A tryptophan on one of the target's helices, flanked by a loop phenylalanine, was the landmark of this site on DNA polymerase III subunit chi from Pseudomonadota. The binder was a 71-residue minibinder. All structures and outcomes here were computed, and no affinity was measured.

Target sequence: MTEVHFYHNAHDLLGATCRLTAKAFGAGRKVTVLLPDAEHARTLDALLWTDPPTGFVPHVPSTSPLAGETPVTLTTSTPDGDWPHDDVLINLAPALPPRFEQFKMVVEVVGAEEHHRQPARERWRHYAAQGFAPTPHNMRRG

Starting binder: MTDEEVERLIEETREKVRANPNIQFPEGLGPKVFEYYFNQLVAMPPSEEKEKRAKKLAETADEQIKKLKAQ

The predicted pose of the binder on its target:
Amino acid sequence: MTEVHFYHNAHDLLGATCRLTAKAFGAGRKVTVLLPDAEHARTLDALLWTDPPTGFVPHVPSTSPLAGETPVTLTTSTPDGDWPHDDVLINLAPALPPRFEQFKMVVEVVGAEEHHRQPARERWRHYAAQGFAPTPHNMRRG
Amino acid sequence: MTDEEVERLIEETREKVRANPNIQFPEGLGPKVFEYYFNQLVAMPPSEEKEKRAKKLAETADEQIKKLKAQ
Repeated sequence: MTEVHFYHNAHDLLGATCRLTAKAFGAGRKVTVLLPDAEHARTLDALLWTDPPTGFVPHVPSTSPLAGETPVTLTTSTPDGDWPHDDVLINLAPALPPRFEQFKMVVEVVGAEEHHRQPARERWRHYAAQGFAPTPHNMRRG
Repeated sequence: MTDEEVERLIEETREKVRANPNIQFPEGLGPKVFEYYFNQLVAMPPSEEKEKRAKKLAETADEQIKKLKAQ
């Protein structure tokens, strides 16, 4: 059954997302990151290139022909069918990810501001109502 | 680095990767991932971001070539 985790109170939303992505990759996981728009995706792309202090996190857009074989994919849209991976979804989009139950784990990353928190409360209620009992993680410093 | 030095680094790195056809991107990915990134870098206008990415990709290629030759 899909595990759902909320990392909330992130004061540096995309920095926190980069660190969570790199951690999951370093643990051998395949990661799909769903971003709310192209600006967020461009910022995360740049962070993944340089922000991890050592090594390189291989990442491509989900629309790339390399998506299925690349351990980290970034997307601003959701597929009509199956996701390219079935392991970890990191969500920054305001809407509930469709077919999130395809993944072994869903990681919700929530900024500290109300405009991030209010839609996240709605997603939390939806996960809980479906029996996925979310686990909170307070990110105090980002 | 000057813009010309960044472009030279990209081209030299690409040639090193092509000279090692068994090279793998980190986590065992094939050379197609390197070509994907080279194509992205070539398309970027000169910038600090392009320089940072070029340096990172060069370091990554050098590390993977070193691992390949150590086998």

Initially, binder Tyr37 and Leu41 (helix 2) and Arg53 and Lys56 (helix 3) surrounded target Trp49. A binder loop laid Phe25 against target Phe56 and Pro58, and Leu29 against target Pro58 and Pro71. Each variant mutated the incumbent, the best binder up to that point.

## Variant 1

With p.Glu27Met + p.Tyr36Leu + p.Arg53His, the modelled interface deteriorated sharply. Binder Glu27 had rested on target Phe25, binder Tyr36 on target Val60 and Leu66, and binder Arg53 on target Trp49 while salt-bridging Asp45. The variant could not be placed reliably. Histidine, shorter and mostly neutral, was probably a poor partner for the aspartate.

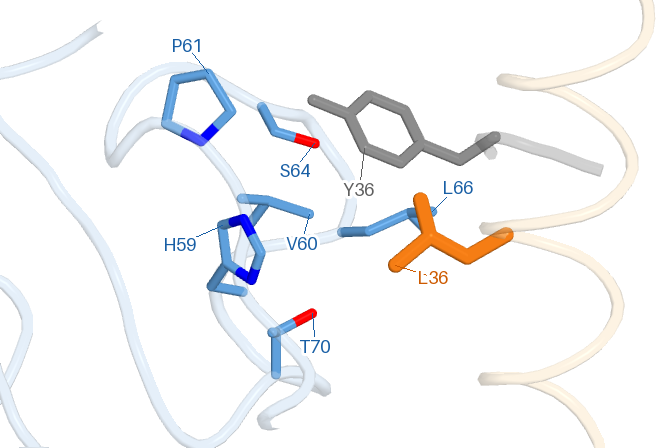
Binder p.Tyr36Leu, old side chain gray and new orange, with target residues including Val60 and Leu66 in blue. These views use one predicted model apiece and draw its polar contacts as dashes; the text goes by what most predictions agree on, which may be fewer bonds.

## Variant 2

The p.Lys32His + p.Tyr37Arg + p.Leu41Tyr variant was expected to be a far weaker binder. No dependable pose emerged. Previously, binder Lys32 had met target Leu66, binder Leu41 had met target Trp49, and binder Tyr37 had lain against target Trp49 and Phe56, hydrogen-bonding to the His59 backbone. A charged arginine may have suited that largely nonpolar spot poorly.

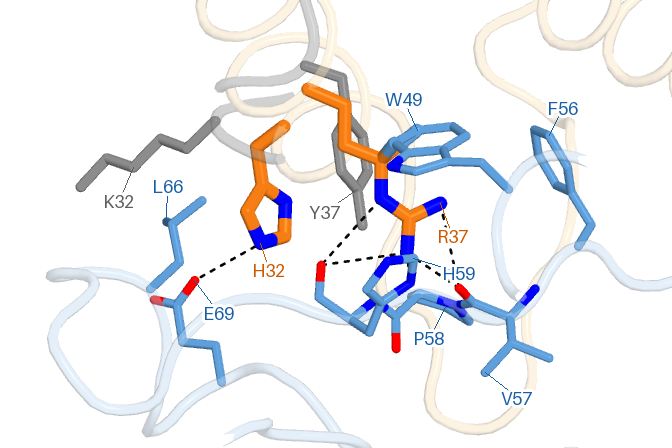
Binder p.Tyr37Arg + p.Lys32His near target Trp49, Phe56, His59 and Leu66.

## Variant 3

After p.Glu27Val + p.Leu57Phe, the modelled interface deteriorated. Binder Val27 only grazed target Phe25, while binder Phe57, in helix 3, engaged target Trp49 more fully than leucine had. Binder Lys56 shifted from target Trp49 toward Thr50 and lost its hydrogen bond to the target's Gly55 backbone, perhaps displaced by the new ring.

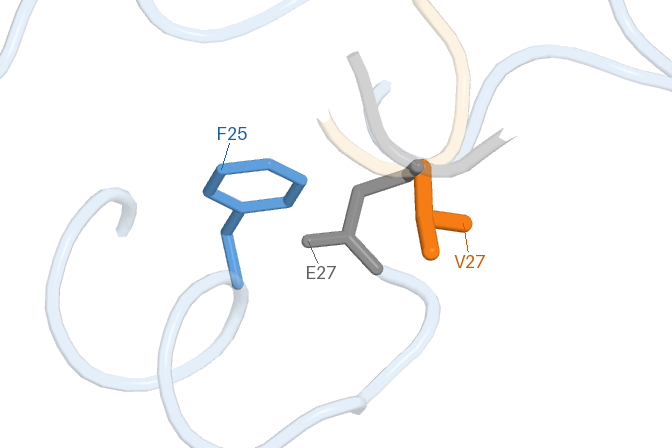
Binder p.Glu27Val beside target Phe25.

## Variant 4

With p.Phe25Trp + p.Gln64Glu, the modelled interface improved, and this variant became the incumbent. Binder Trp25 gave up the phenylalanine's contacts with target Phe56 and Pro58, and binder position 64, in helix 3, had no lasting partner before or after.

The gain may have been indirect. Binder Glu27 left target Phe25 for a salt bridge with target Lys30, binder Lys56 added a hydrogen bond to the target's Pro53 backbone, and binder Leu57 settled against target Trp49.

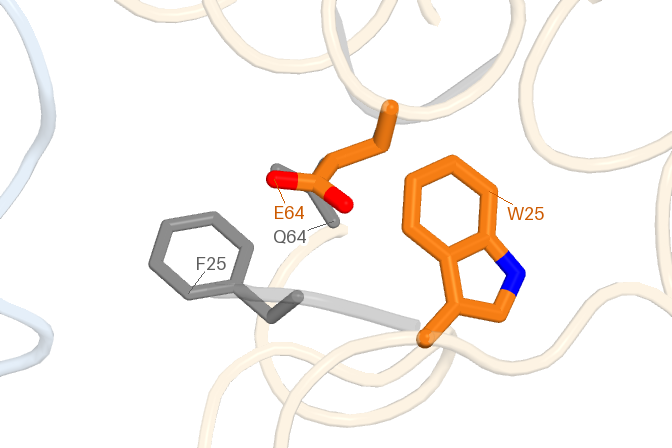
Binder p.Phe25Trp + p.Gln64Glu, with the old binder overlaid on the new pose and no target residue near enough to draw.

## Variant 5

A much weaker binder was expected from p.Lys32Tyr + p.Lys52Leu + p.Lys56Trp. Binder Lys52, in helix 3, had leaned on target Thr50, and binder Lys56 had crossed target Trp49 and Phe56 to hydrogen-bond with the backbone at Pro53 and Gly55. The new pose was too uncertain to read, but a rigid indole seemed unlikely to reproduce those bonds.

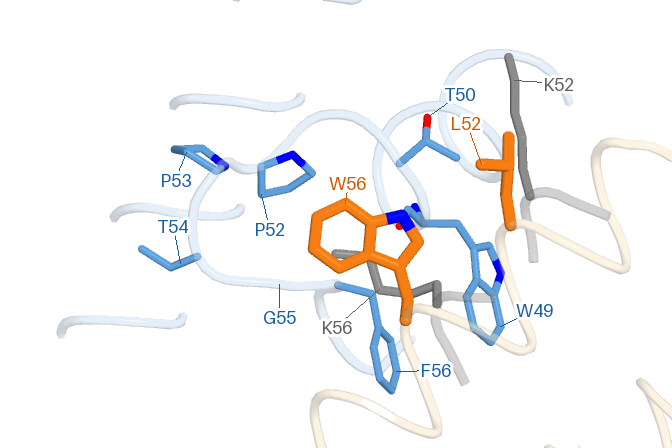
Binder p.Lys56Trp + p.Lys52Leu near target Trp49, Thr50, Gly55 and Phe56.

## Variant 6

Under p.Tyr36Lys + p.Glu49Asp + p.Lys56Asp, the modelled interface deteriorated severely, leaving no trustworthy pose. Binder Glu49 had merely brushed target Ala46, so the other mutations were likelier causes. Binder position 36 lost the ring that had covered target Val60 and Leu66, and binder Asp56 offered a negative charge where the target's backbone carbonyls called for a donor.

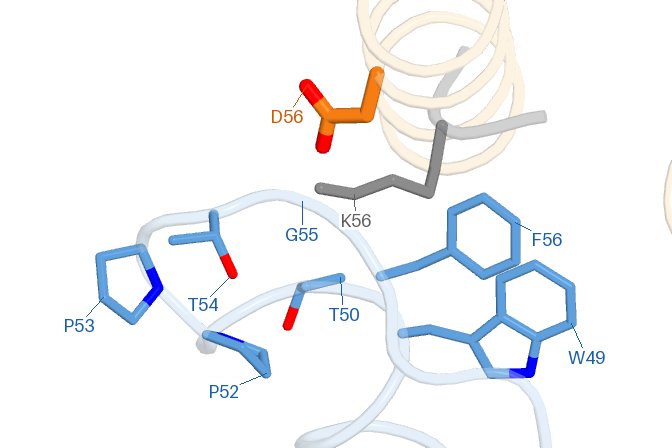
Binder p.Lys56Asp near target Trp49, Pro53, Gly55 and Phe56.

## Variant 7

The p.Trp25Phe + p.Val33Tyr + p.Lys56Arg variant was expected to be a stronger binder and became the incumbent, retaining Glu64. Binder Phe25 returned to target Phe56 and Pro58. In helix 2, where valine had hardly reached the target, Tyr33 lay against target Leu66 and Thr70, hydrogen-bonding to the threonine and to the leucine's backbone.

Binder Arg56 bonded to the target backbone at Trp49, Thr50, Pro52 and Gly55, where lysine had reached Pro53 and Gly55. Its broad guanidinium group plausibly suited this cluster of carbonyls, though no single mutation could be credited.

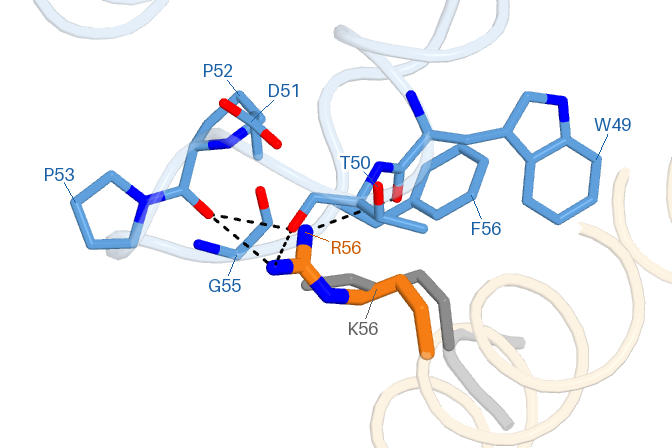
Binder p.Lys56Arg near target Trp49, Thr50, Pro52 and Gly55.

## Variant 8

Combining p.Phe25Pro + p.Glu27Tyr + p.Tyr33Leu made the modelled interface deteriorate. Binder Tyr27 kept contact with target Phe25 and added Gly28, but binder Pro25 let go of target Phe56 and Pro58. Binder Leu33, lacking tyrosine's reach and hydroxyl, only skimmed target Leu66 and Thr70 and made no hydrogen bonds to them.

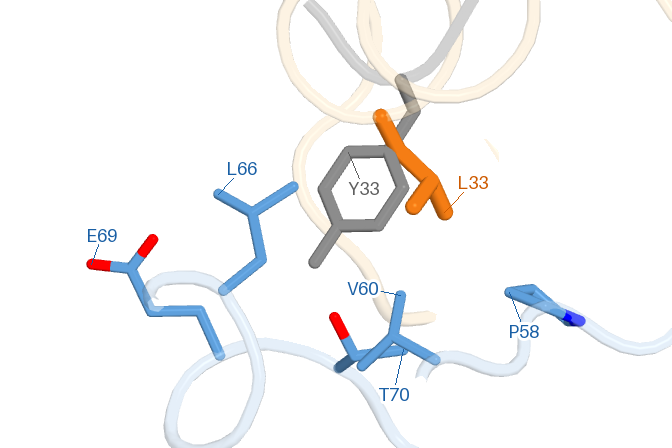
Binder p.Tyr33Leu near target Pro58, Val60, Leu66 and Thr70.

## Variant 9

With p.Tyr36Phe + p.Tyr37Phe + p.Arg53Tyr, a far weaker binder was expected. Binder Phe36 traded target Val60 for Pro65, binder Phe37 lost target Phe56 and the bond to the His59 backbone, and binder Tyr53 lost the salt bridge to target Asp45. Both of the latter rings still met target Trp49, suggesting that aromatic contact could not replace the polar links.

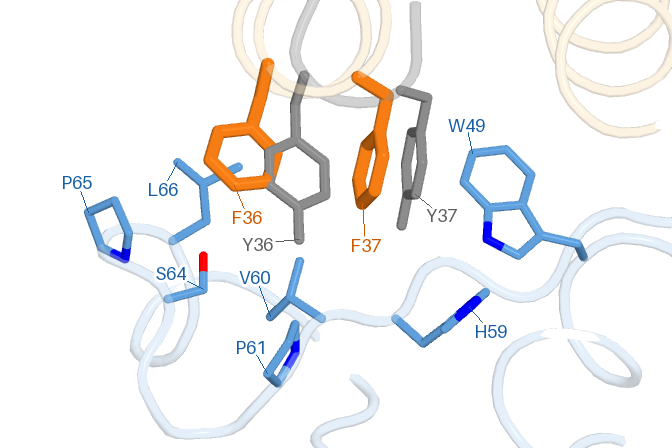
Binder p.Tyr37Phe + p.Tyr36Phe near target Trp49, His59, Val60 and Leu66.

## Variant 10

The pair p.Glu27Tyr + p.Tyr33Leu was expected to give a weaker binder. Binder Tyr27 touched target Pro71 as well as Phe25, while binder Leu33 again forfeited the hydrogen bonds to target Leu66 and Thr70. This repeated variant 8 without its proline, so the pair sufficed for a setback, plausibly through those lost bonds.

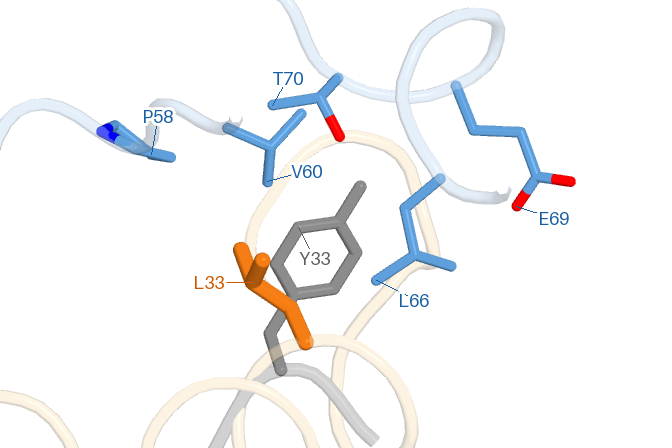
Binder p.Tyr33Leu with target Val60, Leu66, Glu69 and Thr70.

## Variant 11

After p.Glu27Gly + p.Glu48Lys + p.Ala61Val, the modelled interface improved, and all three mutations passed into the incumbent. Binder Gly27 kept only a trace of the contact with target Phe25, and binder positions 48 and 61, in helix 3, still had no steady partners. Binder Tyr37 gained contact with target His59, while binder Arg56 lost its bond to the target's Thr50 backbone. These contacts did not clearly explain the gain.

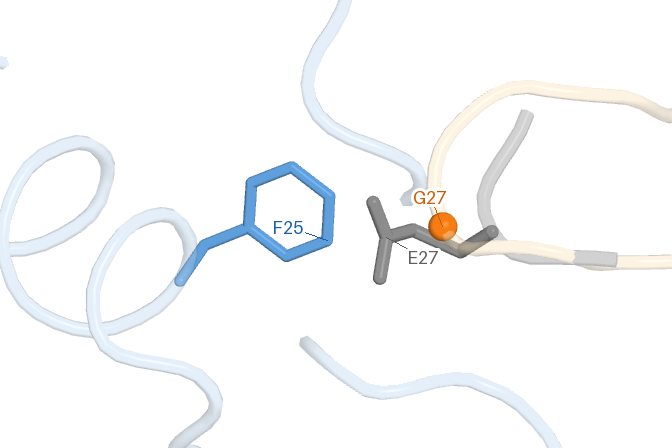
Binder p.Glu27Gly beside target Phe25.

## Variant 12

With p.Tyr33Leu + p.Arg53Lys + p.Leu57Phe, the modelled interface deteriorated greatly. Binder Lys53 preserved the salt bridge to target Asp45, and binder Phe57 reached target Phe56 as well as Trp49. The clearest loss was at binder Leu33, which still touched target Leu66 but gave up Glu69, Thr70 and the tyrosine's hydrogen bonds. Extra nonpolar contact apparently did not compensate.

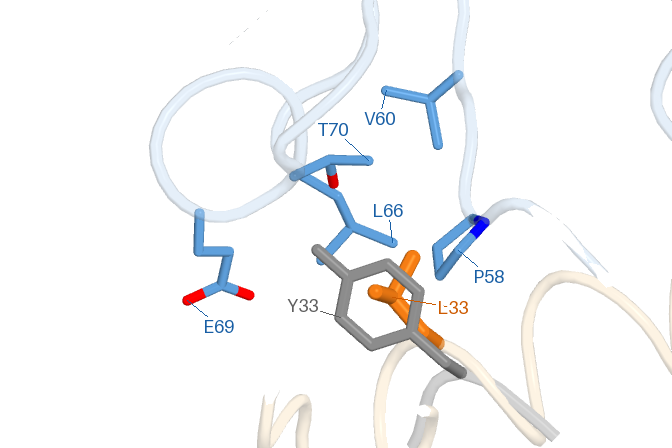
Binder p.Tyr33Leu near target Leu66, Glu69 and Thr70.

## Variant 13

The p.Phe25Pro + p.Gly27Phe + p.Tyr37His variant was expected to be a much weaker binder. Binder His37 kept target Trp49 and the bond to the His59 backbone but no longer rested against Phe56 or His59. Binder Pro25 lost target Pro58, and binder Tyr33 its bond to target Thr70. Binder Phe27 engaged target Phe25 and Gly28, evidently without offsetting the losses.

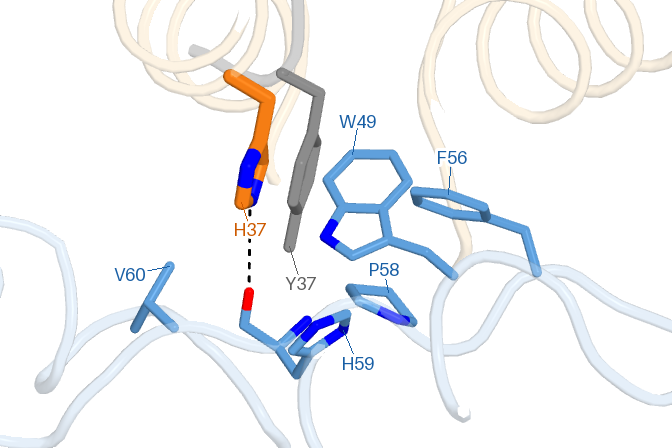
Binder p.Tyr37His near target Trp49, Phe56 and His59.

## Variant 14

Following p.Gly27Tyr + p.Leu29Gly + p.Tyr37His, the modelled interface deteriorated steeply. Binder Tyr27 spread over target Phe25, Gly26 and Gly28, but binder Gly29 had no side chain to cover target Pro58 and Pro71. Binder His37 retained target Phe56 this time, yet binder Tyr33 again lost its bond to target Thr70. The smaller ring may have altered how helix 2 sat.

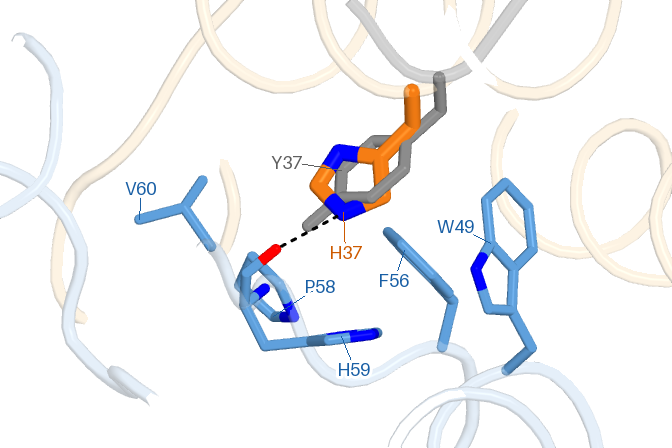
Binder p.Tyr37His with target Trp49, Phe56, Pro58 and His59.

## Variant 15

For p.Phe25Ser + p.Tyr37Gln + p.Arg53Lys, the expectation was a far weaker binder. Binder Ser25 left target Phe56 and Pro58, binder Gln37 lost target Phe56, and binder Tyr33 slipped off target Thr70. The bond to the target's His59 backbone and the salt bridge to its Asp45 both survived, suggesting that polar links needed aromatic packing alongside them.

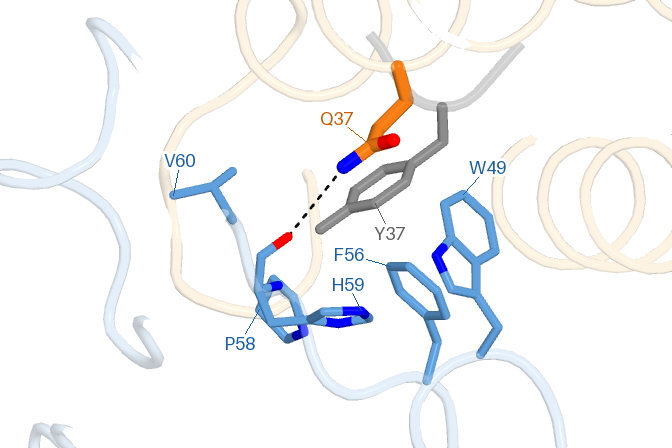
Binder p.Tyr37Gln near target Trp49, Phe56 and His59.

## Variant 16

With p.Phe25Trp + p.Leu29Val + p.Lys52Ser, the modelled interface deteriorated markedly. Binder Trp25 again disengaged, binder Val29 held target Pro58 but lost Pro71, and binder Ser52 scarcely reached target Thr50. Because Trp25 had accompanied an improvement in variant 4, the shortened side chains were plausible causes, though the background differed.

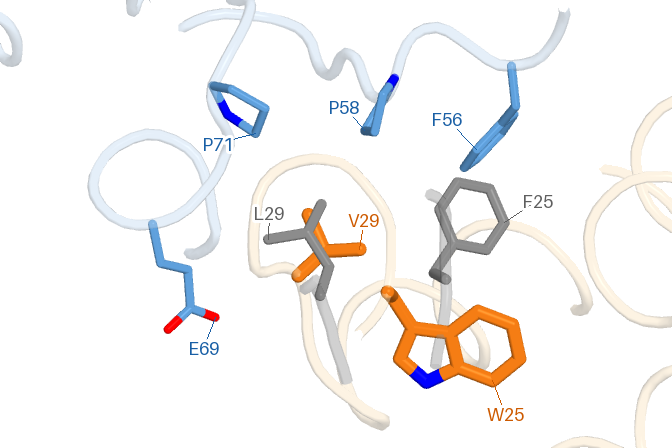
Binder p.Leu29Val + p.Phe25Trp near target Phe56, Pro58 and Pro71.

## Variant 17

The p.Leu29Ile + p.Gln40Ser + p.Lys52Leu variant was expected to bind much more weakly. Binder Ile29 kept target Pro71 but lost Pro58, mirroring valine and hinting that beta-branched residues could not span both prolines. Binder position 40 stayed at the fringe of target Trp49, binder Leu52 loosened from target Thr50, and binder Arg56 rearranged its hydrogen bonds.

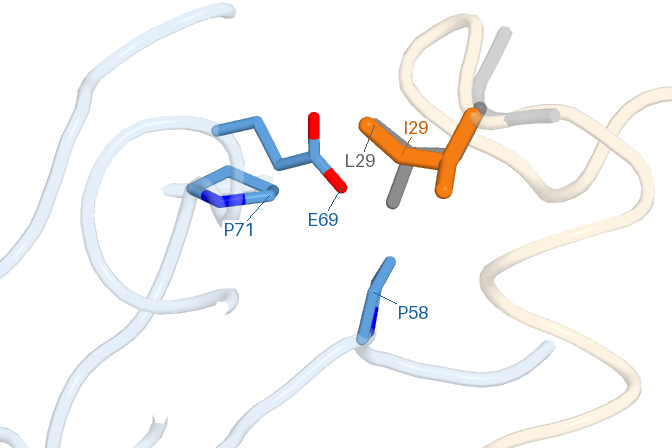
Binder p.Leu29Ile near target Pro58, Glu69 and Pro71.

## Variant 18

After p.Tyr33Ile + p.Arg53Ala + p.Arg56Pro, the modelled interface deteriorated heavily. Binder Ile33 still touched target Leu66 and Thr70, binder Ala53 met target Trp49, and binder Pro56 met target Phe56, but their predecessors' hydrogen bonds and salt bridge were gone. Binder Phe25 also lost its contacts, and proline may have distorted helix 3.

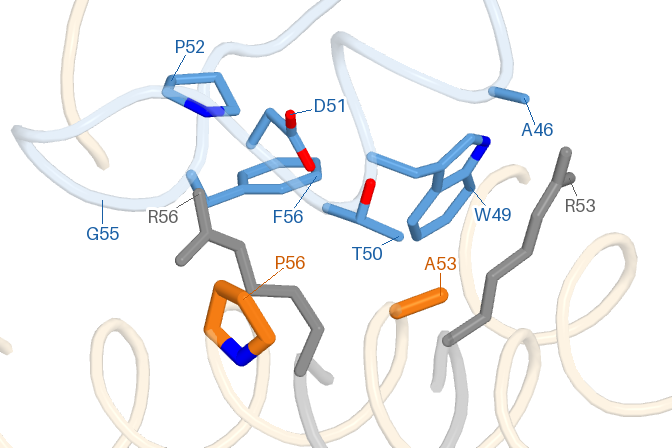
Binder p.Arg56Pro + p.Arg53Ala near target Trp49, Thr50, Gly55 and Phe56.

## The final design

Variant 11 was the best overall and was expected to be a far stronger binder than the starting design. It carried p.Glu27Gly + p.Val33Tyr + p.Glu48Lys + p.Lys56Arg + p.Ala61Val + p.Gln64Glu, and its interface was predicted with confidence.

Final binder: MTDEEVERLIEETREKVRANPNIQFPGGLGPKYFEYYFNQLVAMPPSKEKEKRAKRLAETVDEEIKKLKAQ

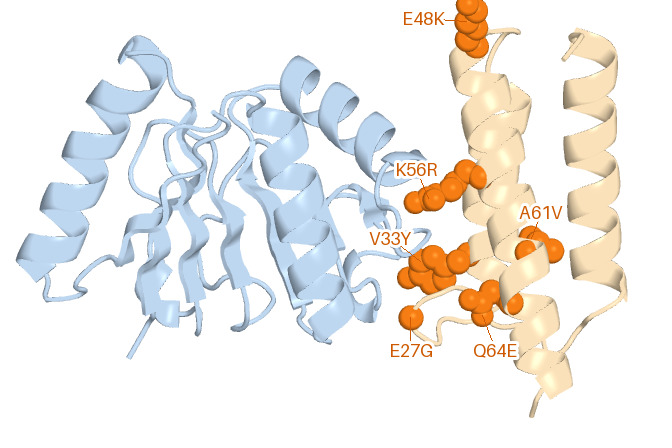
The final complex, target pale blue and binder pale orange, with side chains that differ from the start as orange spheres.

## What the predictions favored

The predictions favored side chains that combined packing with a polar link. In helix 2, that meant Tyr37 against target Trp49, Phe56 and the His59 backbone, and Tyr33 against target Leu66, Glu69 and Thr70. In helix 3, it meant Arg53 for target Asp45 and Trp49, and Arg56 for the target backbone at Trp49, Pro52 and Gly55.

Around these, binder Leu29 spanned target Pro58 and Pro71, binder Phe25 covered target Phe56 and Pro58, and binder Tyr36 covered target Val60 and Leu66. Binder Lys32 paired with target Glu69, while binder Lys52, Leu57 and Thr60 met target Thr50, Trp49 and Phe56, respectively.

Mutations always came in groups, so individual preferences remained inferences. On the binder, the predictions argued against replacing those tyrosines or arginines, shortening or rebranching Leu29, exchanging Lys52, enlarging Leu57 to phenylalanine, or adding hydrophobic bulk at position 27.